Researcher: The target is a transcriptional regulator from Burkholderiales: MKVGIATVEKYKARTMAIARGEYVPSADEPKAWFRSLETLAQVLSAKNRALLALIAETNPASLNELVEKAGRAKSNLSRTLRTMESYGLVHFEEGHRREIAPRVTYSGVELEMTFQ

The starting binder is a nanobody, numbered sequentially along its chain: QVQLVESGGGLVQAGGSLRLSCAASGFTVSDNNMWWYRQAPGKEREWVAAIMAAFGPTWYADSVKGRFTISRDNAKNTVYLQMNSLKPEDTAVYYCNVVIFYDDGDIRSYWGQGTQVTVSA

Predicted structure:
């Protein structure tokens, strides 16, 4: 997954332009935008990357299975997973009897960043 | 009660356009990440497009990027998928999806019934 950095102001302007049909994103543009490199580092911390790796490696059948394997509180994992979904890092599949299962959407992340 | 209702599917010639709608109730679309998926006969369900909560980004599968546009109308609590330059391989049942994160840590996924899109050569 290609990601980029954009200020809140530029992000809002881009979003509004897309919504108005004034701008069509190209296939090469970043899929997710972080407001800063610091935010990117927080979202893709060592702990969060370990969680993503655990999900990719084990393909848990349910949220409860992930809770058991990660050894973390459900509310803590749920909060982390919400953040990850907002950046497109995870998605959820419906399993047996409407249980949801977290999945890693991409195998990795590529930061596109240029120097002025 | 959370409910999603898709509409706007149909039969269209290759190169044509359709606009799908997903009317939501029981939650606010602008507060949640909203997804479009599709499932062709004999294939697994695949994600197509997403729009993140509030001013969040839009996302597209590589197979539809540049042709499909996801959007929402917060006043109507509705998500749209504008499909242009349609190809026979876009033939599928299209589903709207939301994942809701509850305060107790529970996570629930909700799906609509789907709307059929058929693209003739």
């Amino acid at each position: 997954m290609k990601v980029g950095i954009a200020t809140v102001e530029k992000y809002k302007a881009r979003t509004m332009a897309i919504a108005r049909g004034e701008y069509v994103p190209s296939a090469d543009e970043p899929k997710a935008w972080f407001r800063s490199l610091e935010t990117l580092a927080q979202v893709l911390s060592a702990k969060n990357r370990a969680l993503l790796a655990l999900i990719a490696e084990t393909n848990p059948a349910s949220l409860n299975e992930l809770v058991e394997k990660a050894g973390r509180a459900k509310s803590n994992l749920s909060r982390t997973l919400r953040t990850m979904e907002s950046y497109g890092l995870v998605h959820f599949e419906e399993g047996h009897r409407r249980e949801i299962a977290p999945r890693v959407t991409y195998s990795g992340v590529e930061l596109e960043m240029t120097f002025q | 009660q959370v409910q999603l209702v898709e509409s706007g599917g149909g039969l269209v010639q290759a190169g044509g356009s359709l606009r799908l709608s997903c009317a939501a109730s029981g939650f606010t679309v602008s507060d949640n990440n909203m997804w479009w998926y599709r499932q062709a006969p004999g294939k697994e369900r695949e994600w197509v497009a997403a729009i993140m909560a509030a001013f969040g980004p839009t996302w597209y599968a590589d197979s539809v990027k540049g042709r499909f546009t996801i959007s929402r109308d917060n006043a109507k609590n509705t998500v749209y998928l504008q499909m242009n330059s349609l190809k026979p391989e876009d033939t599928a049942v299209y589903y709207c999806n939301v994942v809701i994160f509850y305060d107790d840590g529970d996570i629930r996924s909700y799906w609509g019934q789907g709307t059929q899109v058929t693209v003739s050569a």

How does it sit?

Modeller: The binder's CDR1 residues Asn33 and Trp35 hydrogen-bond to the target's Glu85. In CDR2, Phe55 and Pro57 rest against target Tyr11, while Trp59 lies by target Lys31 and Tyr87. In CDR3, Val99, Phe101 and Ile107 gather around target Phe92, and Asp106 forms a salt bridge with target Lys74. All structures and binding effects here are computed estimates, which experiments would have to confirm.

Researcher: How does binding shift, if at all, with Phe55Leu/Phe101Tyr/Gly105Pro/Ile107Phe in the binder?

Modeller: It is predicted to shift downward, and the binder cannot be placed reliably. Proline removes the backbone NH at 105, where glycine hydrogen-bonded to target Ser78, and the other replacements alter hydrophobic contacts. None can be blamed individually.

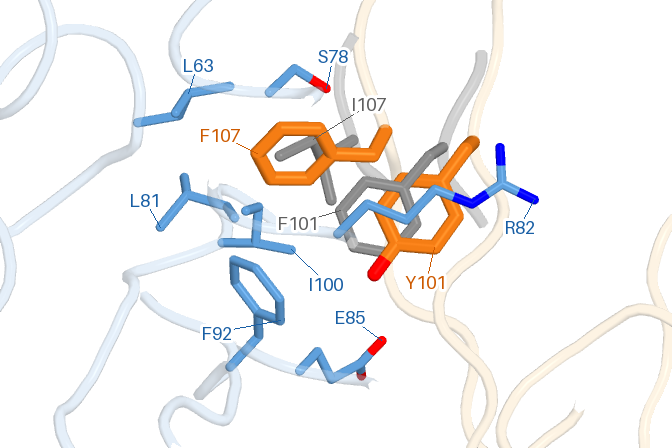
Ile107Phe and Phe101Tyr, laid onto the earlier pose near target Leu63, Glu85 and Phe92, with old side chains gray, new ones orange and target residues blue. These views use one predicted model apiece and draw its polar contacts as dashes; the description keeps to bonds found in a majority of the models.

Researcher: Would Asn33Leu/Phe55Asn/Gly56Tyr/Ile107Leu be a gain or a loss?

Modeller: A predicted loss, again without a dependable pose. Leucine cannot make Asn33's side-chain hydrogen bond to target Glu85, and asparagine removes the ring beside target Tyr11. Either could matter, as could the added bulk at 56 or altered branching at 107.

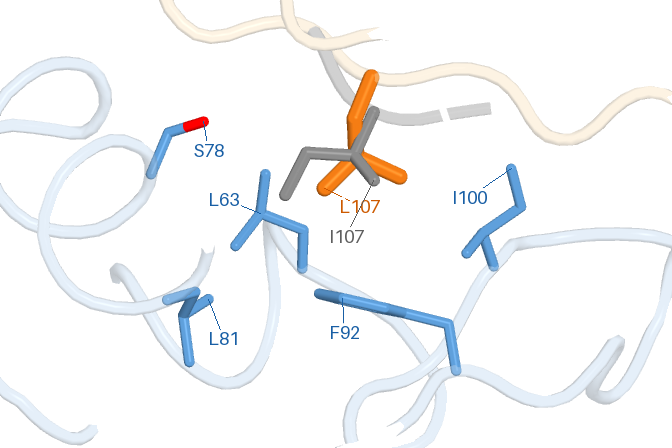
Ile107Leu beside target Leu63, Phe92 and Ile100.

Researcher: Does Ile107Arg favour or disfavour binding?

Modeller: It disfavours modelled binding, and the pose becomes uncertain. Ile107 nestles against target Leu63, Ser78, Phe92 and Ile100, a mostly nonpolar patch that probably accommodates a long, charged side chain poorly.

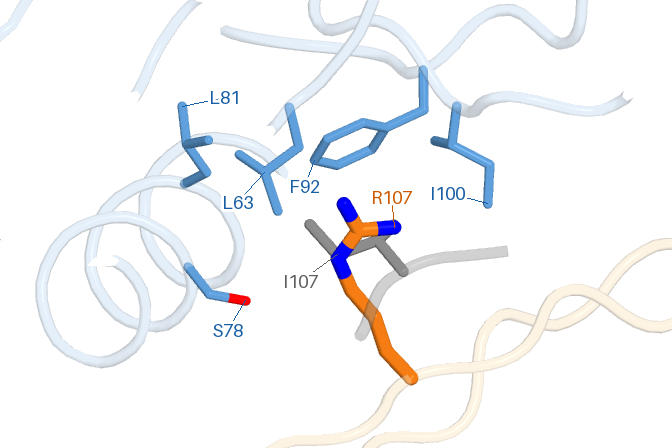
Ile107Arg near target Leu63, Ser78 and Phe92.

Researcher: Which way does binding move with Phe101Ala/Asp106Ile/Arg108His/Ser109Arg?

Modeller: Downward in the prediction, with no trustworthy placement. The variant removes both the ring lying against target Leu81, Arg82, Glu85 and Phe92 and the charge paired with target Lys74. Binder residues 108 and 109 only grazed target Ile100, but the effects cannot be separated.

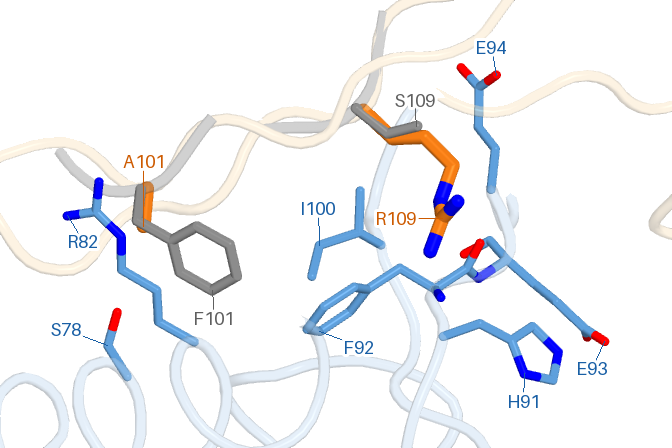
Phe101Ala and Ser109Arg, laid onto the earlier pose near target Arg82, Phe92 and Ile100.

Researcher: Is Ile107Trp a gain or a loss?

Modeller: A computed loss, with the binding mode unresolved. Tryptophan is hydrophobic, but its broad, rigid rings may not fit where isoleucine sits between target Leu63 and Phe92.

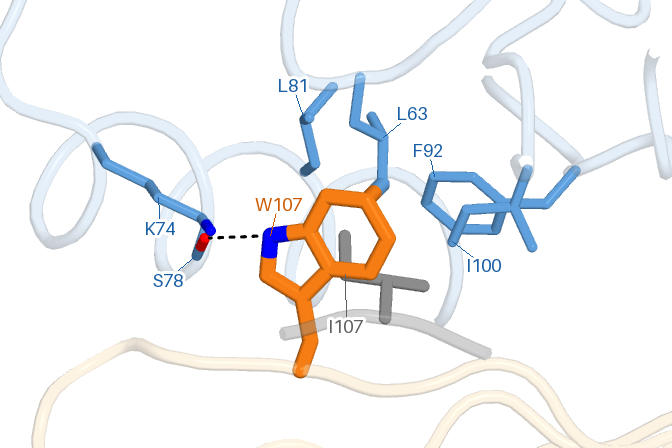
Ile107Trp among target Leu63, Phe92 and Ile100.

Researcher: Does the smaller Ile107Val help or hinder?

Modeller: It is predicted to hinder binding, and no reliable pose emerges. Valine keeps isoleucine's branching but is a carbon shorter, which suggests that the target patch needs filling quite precisely.

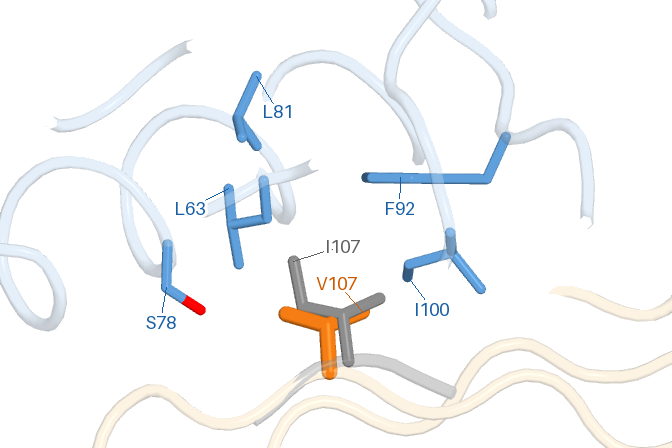
Ile107Val beside target Leu63, Leu81 and Phe92.

Researcher: Does binding shift with Asp106Gln?

Modeller: Predicted binding shifts downward, and the placement is doubtful. Neutral glutamine cannot keep the salt bridge to target Lys74, which may help steady this design's CDR3.

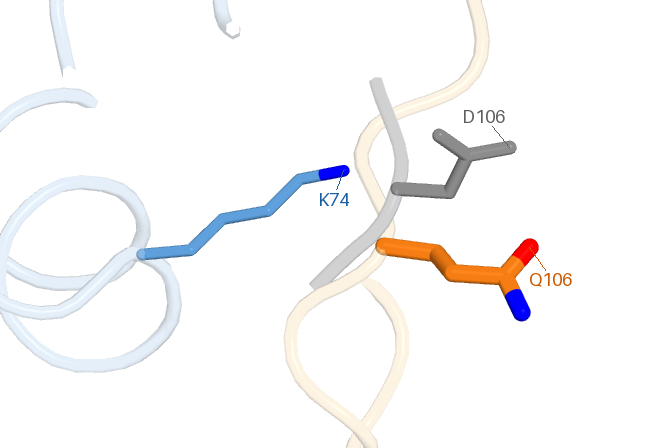
Asp106Gln near target Lys74.

Researcher: Would Val99Ile bring a gain or a loss?

Modeller: A predicted gain, making this the best design so far. Valine touched target Phe92, while isoleucine also reaches target Glu85 and Ile100. The extra carbon seems to fill spare room at the base of CDR3.

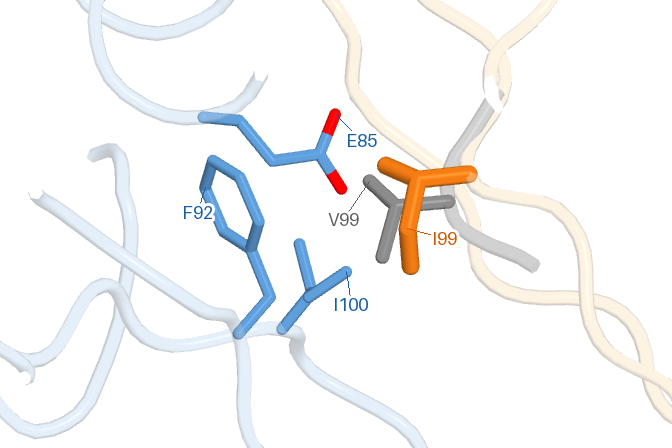
Val99Ile against target Glu85, Phe92 and Ile100.

Researcher: With Ile99 in place, does Ile107Arg favour binding or disfavour it?

Modeller: It strongly disfavours predicted binding, and the pose is unreliable. The larger neighbour apparently does nothing to make the patch around target Phe92 hospitable to arginine.

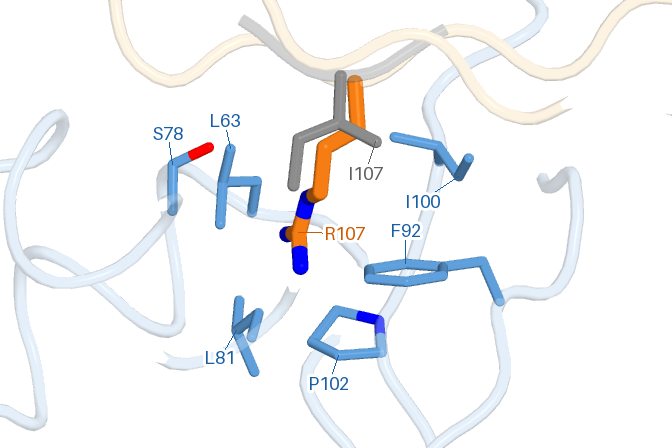
Ile107Arg, laid onto the earlier pose near target Leu63, Phe92 and Ile100.

Researcher: How does binding respond to Met52Ile?

Modeller: It shifts upward in the model, so Ile52 joins Ile99 in the best design so far. Both side chains rest against target Ser86, leaving the improvement unexplained by contacts. A stiffer, branched residue might steady CDR2.

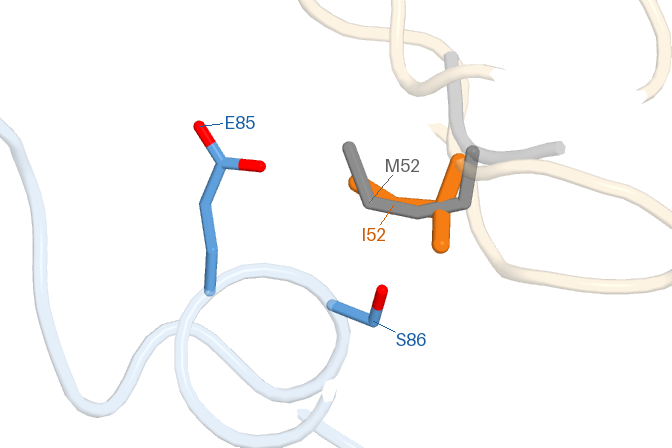
Met52Ile beside target Glu85 and Ser86.

Researcher: Is Trp59Asp a gain or a loss?

Modeller: A large predicted loss. Tryptophan hydrogen-bonded to the backbone of target Lys31 and covered target Tyr87 and Gly88. Aspartate forms a salt bridge with that lysine instead, and the pose shifts. An exposed charge pair is probably poor compensation for a broad aromatic surface.

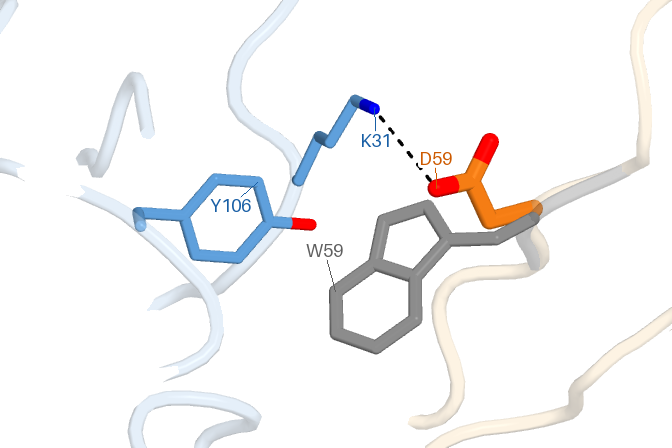
Trp59Asp near target Lys31 and Tyr106, with the old binder laid onto the new pose.

Researcher: Does Ile107Ala work for or against binding?

Modeller: Against it, according to the prediction. Alanine keeps contact with target Ile100 but loses Leu63, Ser78 and Phe92, and the binder's Phe101 leaves target Leu81 and Glu85. New contacts from binder Arg108 to target Arg97 and Arg98 do not make up the difference. Ile107 may support its neighbours as well as fill space.

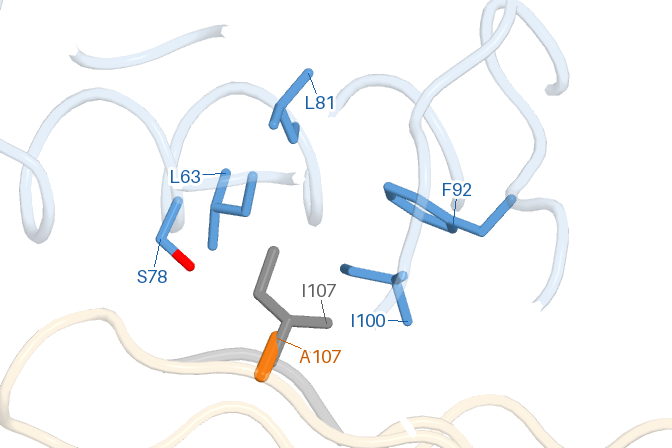
Ile107Ala near target Leu63, Phe92 and Ile100.

Researcher: What shift, if any, comes with Pro57Thr?

Modeller: An upward one in predicted binding, and Thr57 enters the best design so far. Proline leaned against target Tyr11, whereas threonine hydrogen-bonds to it. The pose shifts, bringing binder Ile52 against target Tyr87 and moving a hydrogen bond of binder Asn33 from target Ser86 to the Glu85 backbone. The new polar contact or the freer backbone could be responsible.

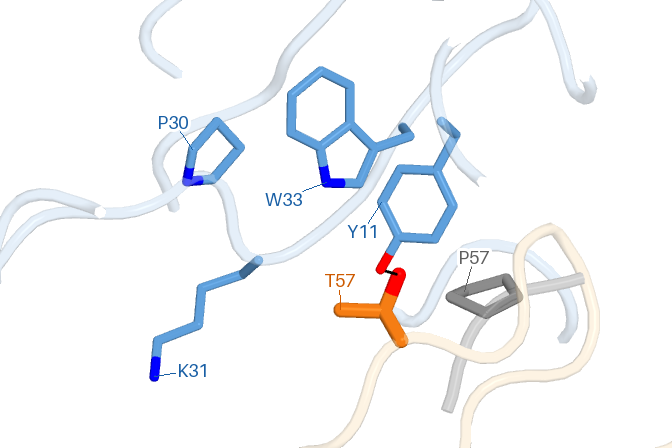
Pro57Thr among target Tyr11, Pro30, Lys31 and Trp33.

Researcher: Would Asn32His/Asn33Ser/Ile52Met/Phe55Tyr be a gain or a loss?

Modeller: A computed gain, and this variant becomes the best design so far. Phe55 already lay among target Ala6, Val8, Tyr11, Trp33, Phe34 and Arg35. Tyrosine keeps those contacts, reaches Thr7 and hydrogen-bonds to the backbones of Ala6 and Arg35. In the binder, Ser33 keeps a hydrogen bond to target Glu85, while His32 and the restored Met52 make only light contact. Binder Ala53 and Ala54 settle against target Ser86, though Thr57 loses its bond to target Tyr11. The tyrosine hydroxyl is a plausible contributor, but its effect is not isolated.

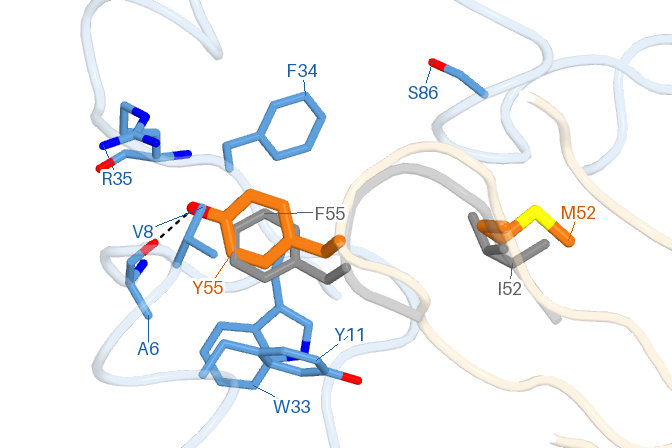
Phe55Tyr and Ile52Met, with target Ala6, Tyr11, Trp33, Arg35 and Ser86.

Researcher: Does Arg108Leu favour or disfavour binding?

Modeller: Neither, as modelled, so Arg108 stays. Both side chains merely brush target Ile100. Binder Asp106 regains its salt bridge to target Lys74, and binder Trp59 meets target Thr105, without clear benefit.

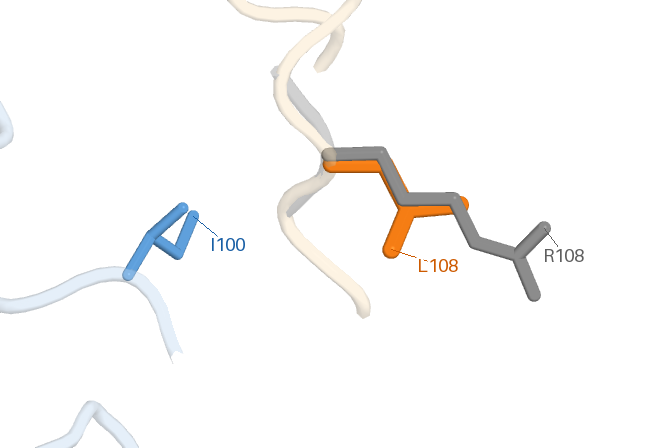
Arg108Leu near target Ile100.

Researcher: Does Ala54Gly move binding either way?

Modeller: Sharply downward in the prediction. Alanine lay against target Ser86 and Tyr87, with a backbone-to-backbone hydrogen bond to Ser86. Glycine holds no lasting contact, and binder Ala53 and Tyr55 lose contacts too. Removing the methyl group probably both costs packing and loosens the loop.

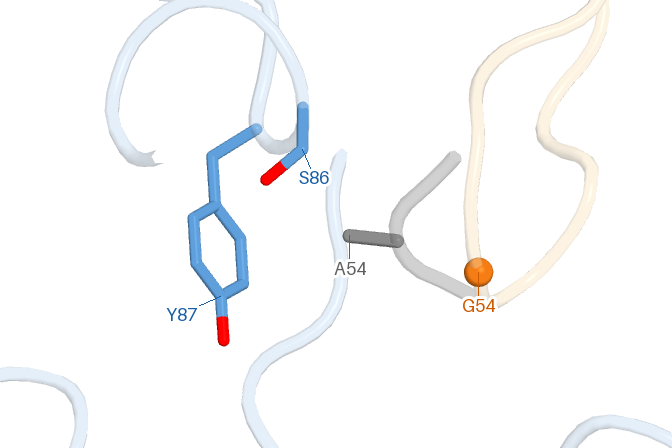
Ala54Gly beside target Ser86 and Tyr87.

Researcher: Is Gly56Met a gain or a loss?

Modeller: Neither is predicted, and Gly56 stays. The position makes no sustained contact with the target before or after, so methionine seems to have nothing to engage.

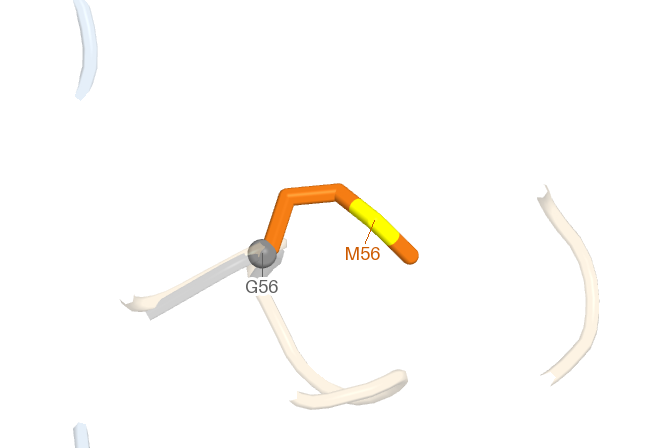
Gly56Met, with no target residue close enough to be drawn.

Researcher: Is Trp35Arg/Tyr55Pro/Asp103Leu/Asp104Thr favourable or unfavourable?

Modeller: Strongly unfavourable for predicted binding. Binder Arg35 replaces a hydrogen bond to target Glu85 with a salt bridge, and positions 103 and 104 stay peripheral, near target Ser75. Proline, however, gives up all of Tyr55's contacts, and binder Ala53 and Ala54 lose their hold on target Ser86. Disruption of CDR2 is the likeliest cause, though the replacements came together.

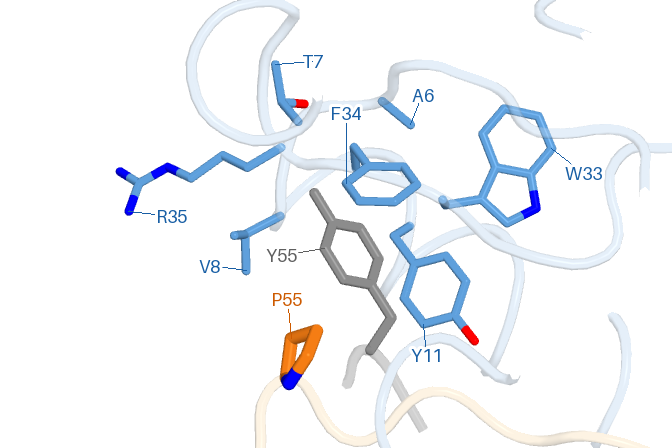
Tyr55Pro near target Ala6, Val8, Tyr11, Trp33 and Arg35.

Researcher: How does binding shift, if at all, with Arg108Ile?

Modeller: Predicted binding stays about level, so the replacement is not kept. Like leucine, isoleucine only skims target Ile100, and the same contacts appear elsewhere. This position seems too peripheral for hydrophobicity to pay.

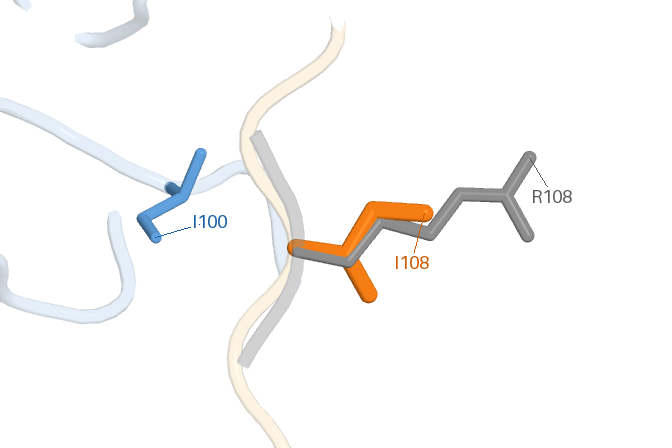
Arg108Ile near target Ile100.

Researcher: Which design comes out best overall?

Modeller: The one carrying Asn32His/Asn33Ser/Phe55Tyr/Pro57Thr/Val99Ile, with methionine back at 52. It has a confidently modelled interface and is predicted to bind far better than the start: QVQLVESGGGLVQAGGSLRLSCAASGFTVSDHSMWWYRQAPGKEREWVAAIMAAYGTTWYADSVKGRFTISRDNAKNTVYLQMNSLKPEDTAVYYCNVIIFYDDGDIRSYWGQGTQVTVSA

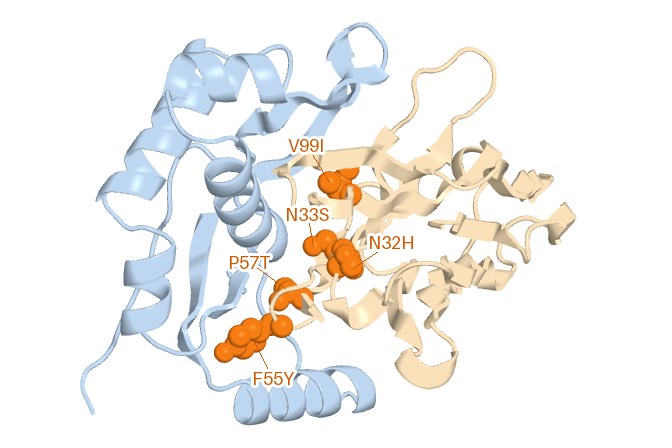
The final complex, with the target pale blue, the binder pale orange and side chains that differ from the start as orange spheres.

Researcher: What does this target want from a binder?

Modeller: The predictions favour well-fitted hydrophobic CDR3 residues around target Phe92: isoleucine at 99 and 107, with Phe101 alongside. Smaller, bulkier and charged replacements at 107 all fare worse.

In CDR2, they favour alanine at 54 against target Ser86 and Tyr87, and tryptophan at 59 by target Lys31. The best design has tyrosine at 55, its ring among target Tyr11, Trp33 and Phe34 and its hydroxyl able to bond to nearby backbone. Threonine is preferred to proline at 57, although its hydrogen bond does not persist.

Binder Ser33 and Trp35 supply hydrogen bonds to target Glu85, and Gly105 bonds through its backbone to target Ser78. Aspartate beats glutamine at 106 in the starting design, though its salt bridge comes and goes later. The replacements tried alone at 56 and 108 change little. The predictions argue against glycine at 54, and against giving up a well-packed aromatic ring for a salt bridge.